Designing a minibinder against isopentenyl-diphosphate Delta-isomerase

The target is isopentenyl-diphosphate Delta-isomerase from Pseudomonadota.

Target sequence: MTNDVVLVDAHDRQIGICDKRAAHLDEGKRHRAFSVHLIDNGGRHLLQCRAAGKMLWPGYWSNACCSHPAPGETILAAASRRLQEELGISASCRFIYSFEYHARFGSIGAEHELCHVLVARSDAVVTPSALEIRSIRWLTRDQISAQLSKSEAQFTPWFRMEWHCLLSEYPSFDMVMAG

Starting binder sequence: MRSARIDEGDAPRIVLRLKEGLKEKRQLKALIRGAAEAYGMFSDSEYRLFVNGREVTFDEIDSLDYDSYTVEIERA

Predicted structure:
Amino acid sequence: MTNDVVLVDAHDRQIGICDKRAAHLDEGKRHRAFSVHLIDNGGRHLLQCRAAGKMLWPGYWSNACCSHPAPGETILAAASRRLQEELGISASCRFIYSFEYHARFGSIGAEHELCHVLVARSDAVVTPSALEIRSIRWLTRDQISAQLSKSEAQFTPWFRMEWHCLLSEYPSFDMVMAG
Amino acid sequence: MRSARIDEGDAPRIVLRLKEGLKEKRQLKALIRGAAEAYGMFSDSEYRLFVNGREVTFDEIDSLDYDSYTVEIERA
Repeated sequence: MTNDVVLVDAHDRQIGICDKRAAHLDEGKRHRAFSVHLIDNGGRHLLQCRAAGKMLWPGYWSNACCSHPAPGETILAAASRRLQEELGISASCRFIYSFEYHARFGSIGAEHELCHVLVARSDAVVTPSALEIRSIRWLTRDQISAQLSKSEAQFTPWFRMEWHCLLSEYPSFDMVMAG
Repeated sequence: MRSARIDEGDAPRIVLRLKEGLKEKRQLKALIRGAAEAYGMFSDSEYRLFVNGREVTFDEIDSLDYDSYTVEIERA
């Protein structure tokens, strides 16, 4: 399986294909991506601590799954595949919104993503991949917000952006989270 | 309080394009604050905002009407 990402213009139209590592060097190249926020029936969110071997933000806490489709793969198909690969679960993902962001990780590289934010619900037992994930935690919204207000734990920039947007709430988020 | 800061210089440029499902200025402001926090700026007064090249306040965002918003954050 190739480790390529899909390069996109500002309107999410494919303009090329790039090796994953190369797409994240320097200031990064804009590519199609997704974030999955995984929520159990009790309203807890799964957070992951990124493995030490990750090129960008190793050891940082983030949402359940962040990845990108392979060339020719739809966002939802890619999300289902990566949930199985990274967490050992099957769950239906629902698209909420997309946004584009750019974030540098020191001099090592950068993320430049047109990110599709998805939500999924599951009570399934999670089996995290040690290649991708150092550890996991299921936390309530209040516990996560408390952690974000303290500098003791490190969180990825996209998680901070996505979490703040989640907390601002609008009906589609509320309906899914309440579900 | 120690912040886990990745870059001590200017915060990176944020491009925010909101498609179906997310159109409210409150939500844009939430994304901006999350981005600022990632670079250690937890108070709105710690940074200046530029939207499509124009310096604005958070309140002024409510009156903007663009097809897309390119947001840049600069330490105050």

All structures and binding effects described here are computed predictions, and none has been measured.

Does a binder with R17->M + E37->D retain less affinity than the starting design, our first reference? Yes, it is predicted to retain less. In a binder loop, R17 forms a salt bridge with target E100, whereas methionine only grazes target A10. On the binder's first helix, the shorter D37 keeps a hydrogen bond to target H164 but loses glutamate's packing there and its salt bridge to target R160. Either change could be responsible.

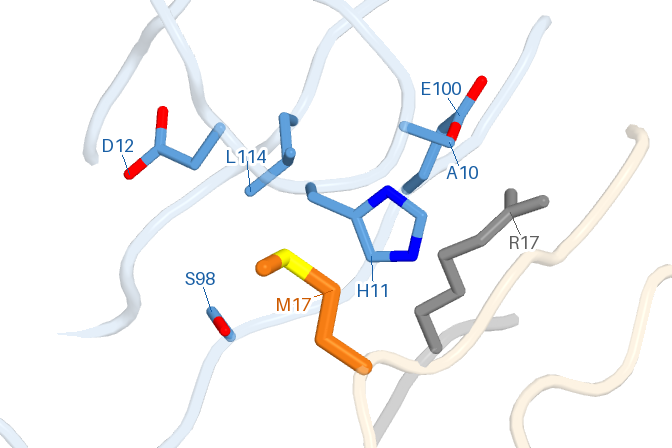
R17->M near target A10 and E100, with the old side chain gray, the new one orange and target residues blue. Throughout, dashed lines are the polar contacts of just the one model drawn; only those that persist from model to model count as bonds in the text.

What does G21->F do to target engagement? It probably weakens it greatly. Loop residue G21 lies lightly against target I96, and with phenylalanine the binder cannot be placed reliably. The loop may need glycine's small size or flexibility.

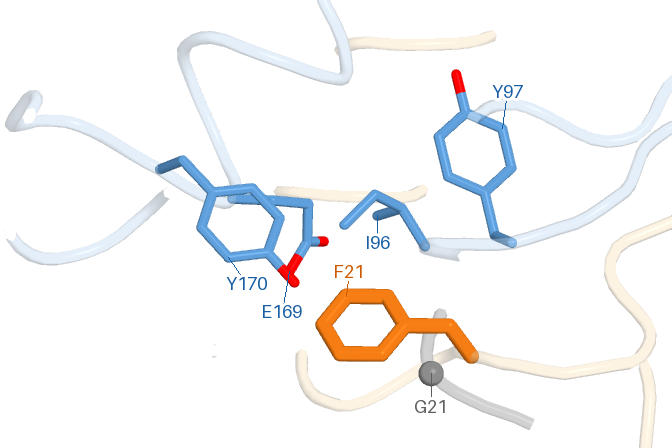
G21->F with target I96, Y97, E169 and Y170.

How would you characterise binding after M1->N + E37->T? It is predicted to be impaired. The binder's first residue gives up its packing on target S151, and T37 only brushes target R160 and H164. Threonine has neither glutamate's reach nor its charge, and a new contact between binder F42 and target S149 apparently cannot offset the losses.

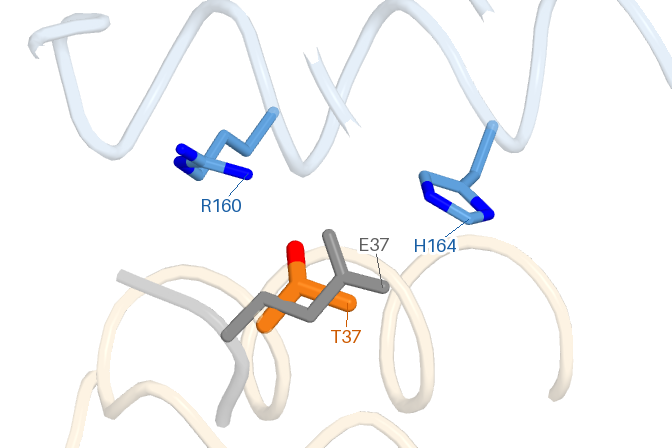
E37->T with target R160 and H164.

How would binding shift with R17->Q + Q27->E? It would likely weaken. Neutral Q17 cannot keep the salt bridge to target E100. On the first helix, E27 sits closer against target C165 and E169 than glutamine does, but brings a negative charge to E169's own, so repulsion may contribute.

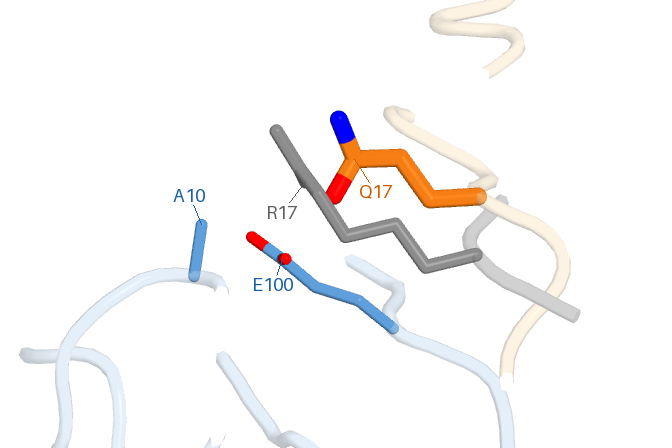
R17->Q with target A10 and E100.

Does the A4->L + L31->A variant retain less affinity than the reference? Yes, far less in the prediction. Loop residue L4 gains packing and a backbone hydrogen bond with target Y60. On the helix, however, L31 covers target F99, M161 and C165, while alanine reaches only C165, and the binder shifts. Underfilling this hydrophobic patch is the likelier cause.

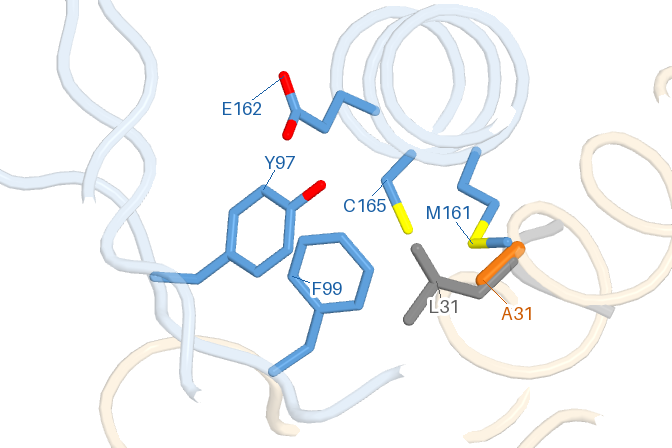
L31->A with target Y97, F99, M161, E162 and C165.

What follows for engagement from L18->F + E37->I? It probably becomes much weaker, and no dependable complex emerges. Loop residue L18 has no lasting target contact to lose, while isoleucine at 37 cannot supply glutamate's polar bonds to target R160 and H164. The two effects cannot be separated.

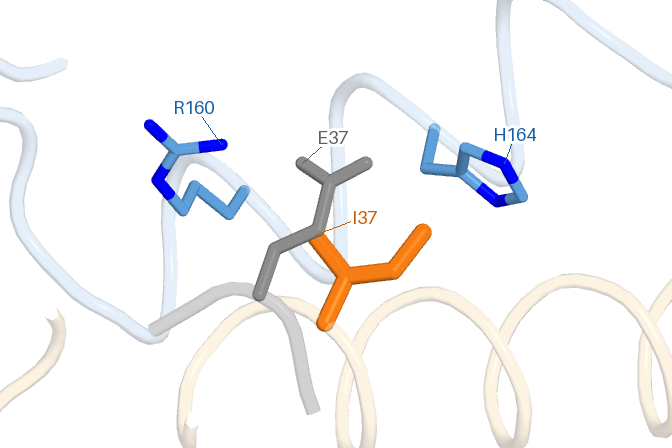
E37->I with target R160 and H164.

What is the binding outcome of E20->I + G34->Y? Binding is predicted to be severely impaired, with no trustworthy placement. In the reference, loop residue E20 skims target F95 and Y97, and helix residue G34 faces target R160, M161 and H164. Tyrosine may not fit that gap, though I20 could share the blame.

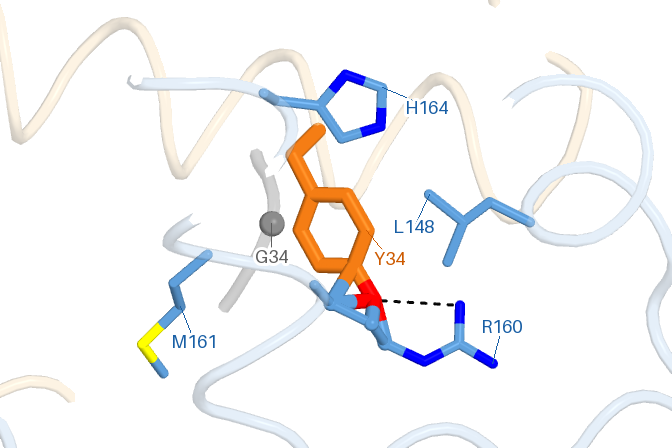
G34->Y with target L148, R160, M161 and H164.

How would binding move if the binder took on A38->E? It would likely weaken sharply. Helix residue A38 rests on target P157, and with glutamate the binding mode becomes uncertain. A long, charged side chain seems ill suited to this close nonpolar contact.

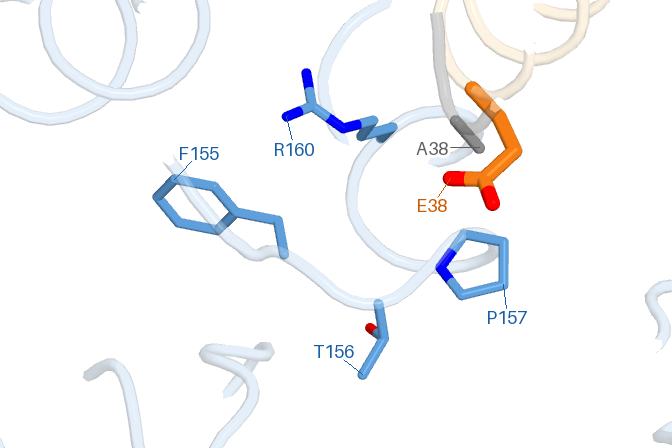
A38->E with target F155, T156, P157 and R160.

Does I6->F + R17->L cost affinity? No, predicted affinity stays about the same, and the reference stands. Loop position 6 moves from target F105 to R104, L17 packs against target E100 in place of the salt bridge, and binder R26 gains contact with target E169. That salt bridge therefore looks dispensable, at least in this combination.

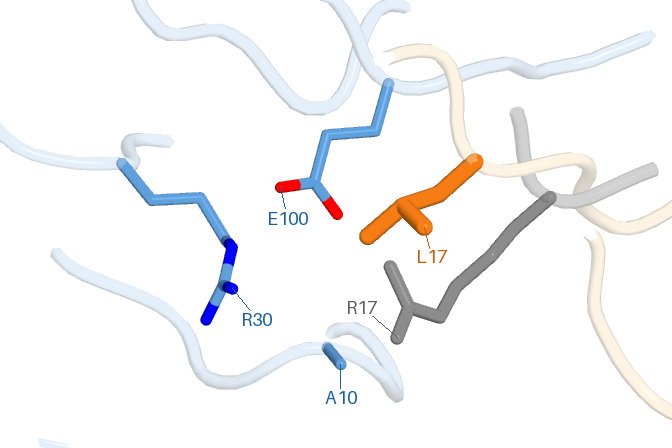
R17->L with target A10, R30 and E100.

What consequence does E20->R have for engagement? It probably strengthens it, and this variant becomes the reference. Glutamate's faint contacts with target F95 and Y97 disappear, and arginine finds no stable partner. Binder I14 gains packing on target M161, while binder L22 loses target Y97. These contacts do not clearly explain the gain.

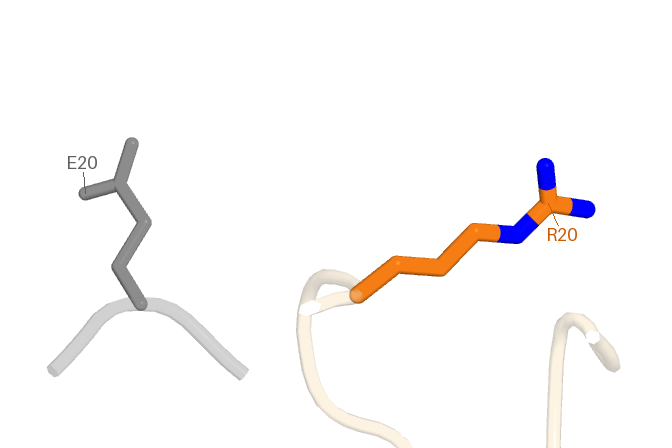
E20->R, with the old binder laid onto the new pose and no target residue close enough to draw.

How would you describe binding with A11->D + R33->K? It is predicted to be essentially unchanged, so neither change is kept. Loop position 11 stays clear of the target, and helix residue K33 packs against target H164, which arginine only grazes. The binder's first strand slips: V15 and R17 replace R13 and V15 as backbone partners of target H102 and E100, apparently an even trade.

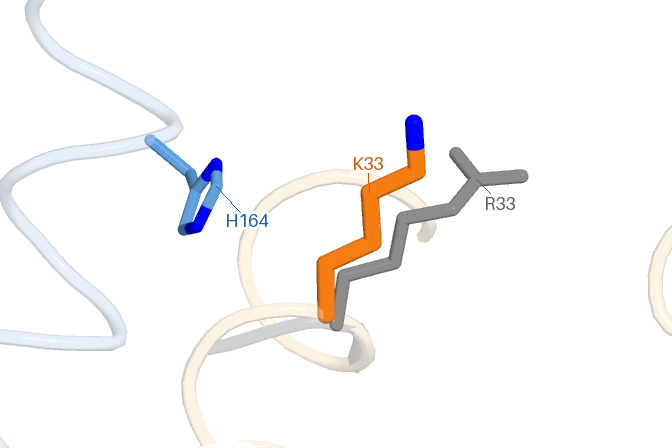
R33->K with target H164.

How would binding respond to Q27->F? It would likely weaken greatly. Glutamine lies against target C165 and E169, while phenylalanine leaves C165 and contacts target Y97 as well as E169. A rigid, nonpolar ring may be a poor neighbour for that acid.

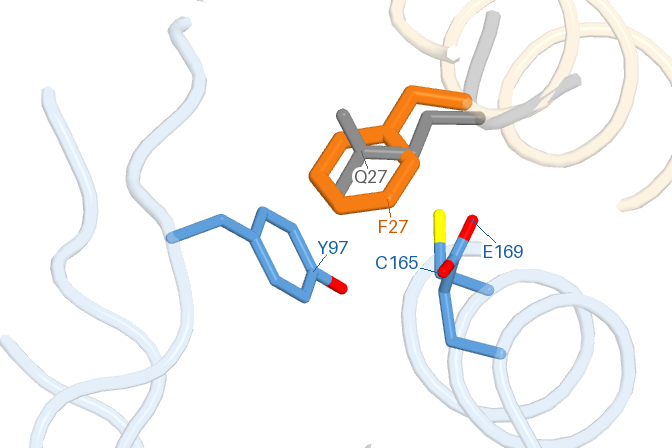
Q27->F with target Y97, C165 and E169.

Does the R13->E + Q27->F variant hold less affinity than the reference? Yes, it is expected to hold far less. Strand position 13 keeps its backbone hydrogen bond to target H102. F27 now contacts target Y97, C165 and E169 together, so losing C165 cannot be the whole explanation for the previous round.

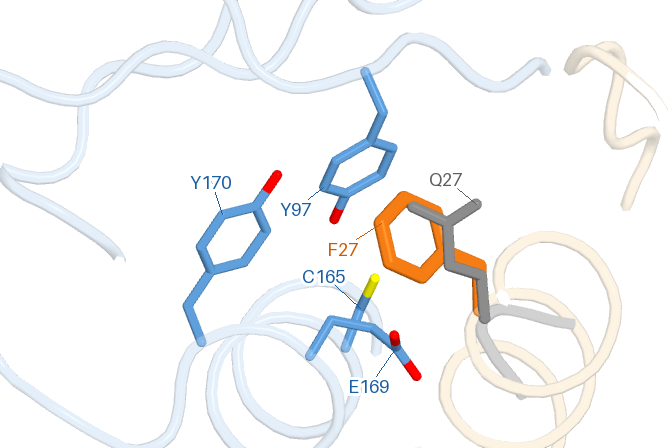
Q27->F with target Y97, C165, E169 and Y170.

What does L16->A + R17->S mean for engagement? It probably becomes stronger, and both changes join R20 in the new reference. Strand residue L16 gives up target F99, and position 17 gives up target A10 and the E100 salt bridge. In exchange, binder R20 hydrogen-bonds to the backbone of target A10 and pairs backbones with target S98, while binder L22 regains target Y97. Smaller side chains may let the loop settle closer, though neither change can be credited alone.

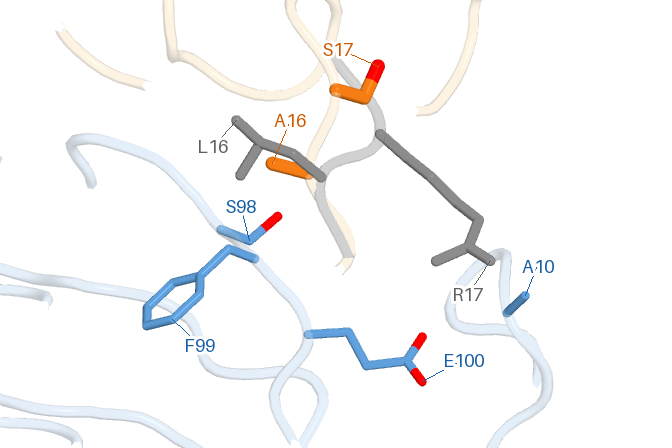
L16->A + R17->S with target A10, S98, F99 and E100.

How does binding fare with A11->D + Q27->F? It is predicted to be badly impaired. In this reference Q27 hydrogen-bonds to target E169, which phenylalanine cannot do despite touching target Y97, C165 and E169. D11, unlike alanine, grazes target R104, and the binder shifts, losing its strand bonds to target H102 and E100.

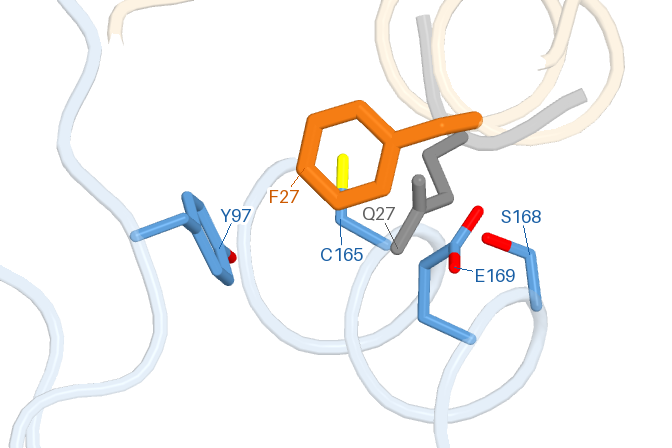
Q27->F with target Y97, C165, S168 and E169.

How would binding shift if this reference took on R13->E + Q27->F? It would likely weaken greatly. Position 13 loses both its backbone bond and its packing with target H102, and F27 trades target E169 for Y97. The binder moves, undoing the R20 hydrogen bonds and the L22 contact gained with the smaller side chains.

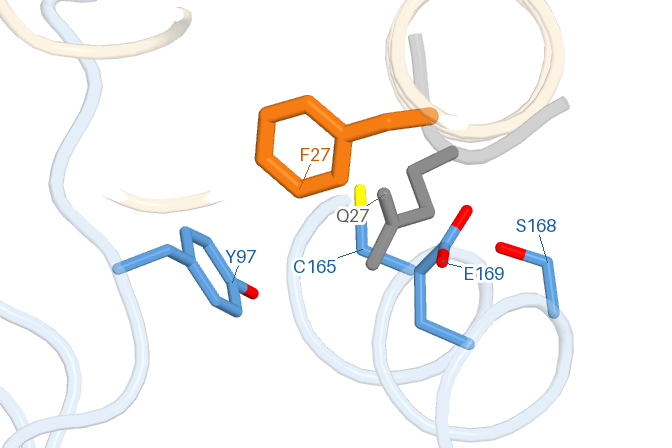
Q27->F with target Y97, C165, S168 and E169.

Does R13->E alone leave the binder with less affinity? Yes, much less is predicted. The backbone hydrogen bond to target H102 survives, but arginine's packing on that histidine is lost. Putting an acid on the strand that runs past target E100 may also be unfavorable. Like Q27->F, this change is costly by itself in the model.

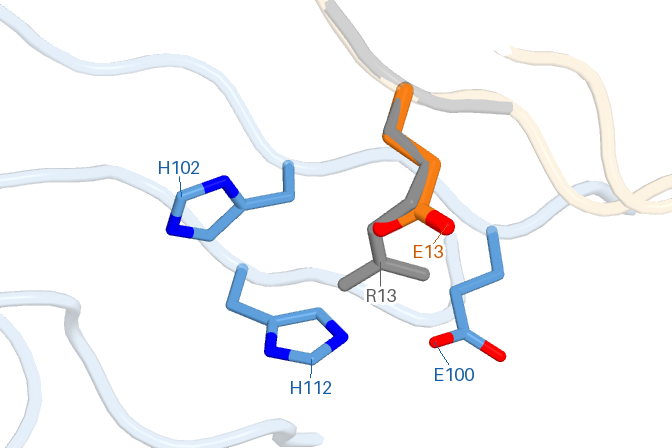
R13->E with target E100, H102 and H112.

The best design carries E20->R + L16->A + R17->S, and is predicted to bind far better than the start, with a confidently modelled interface.

Final binder sequence: MRSARIDEGDAPRIVASLKRGLKEKRQLKALIRGAAEAYGMFSDSEYRLFVNGREVTFDEIDSLDYDSYTVEIERA

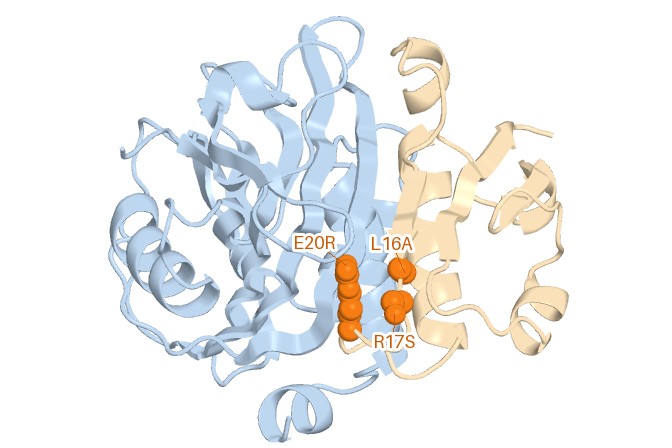
The whole final complex, with the target pale blue, the binder pale orange and the side chains that differ from the start as orange spheres.

The predictions favor a binder that pairs its backbone with a target strand and lays a helix beside it. Binder R13, V15 and R20 bond to the backbone of target H102, E100 and S98, with arginine preferred over glutamate at both 13 and 20. Small residues at 16 and 17 are favored as a pair, even without a salt bridge to target E100. Nonpolar binder residues cover the hydrophobic surface: P12, I14 and A35 on target M161, L22 on Y97, and L31 across F99, M161 and C165.

Along the helix, the predictions favor small residues where the fit is close, namely A30 against target H164 and C165, A38 against P157, and probably G34. Polar side chains complete the interface, with binder R26 bonding to the backbone of target S168, Q27 to E169, and E37 to R160 and H164. The clearest things to avoid are phenylalanine at 21 or 27 and glutamate at 13 or 38, each predicted to be very costly alone. Shrinking L31, enlarging G34, making Q27 acidic and replacing E37 also look unfavorable, though each appears only alongside another change.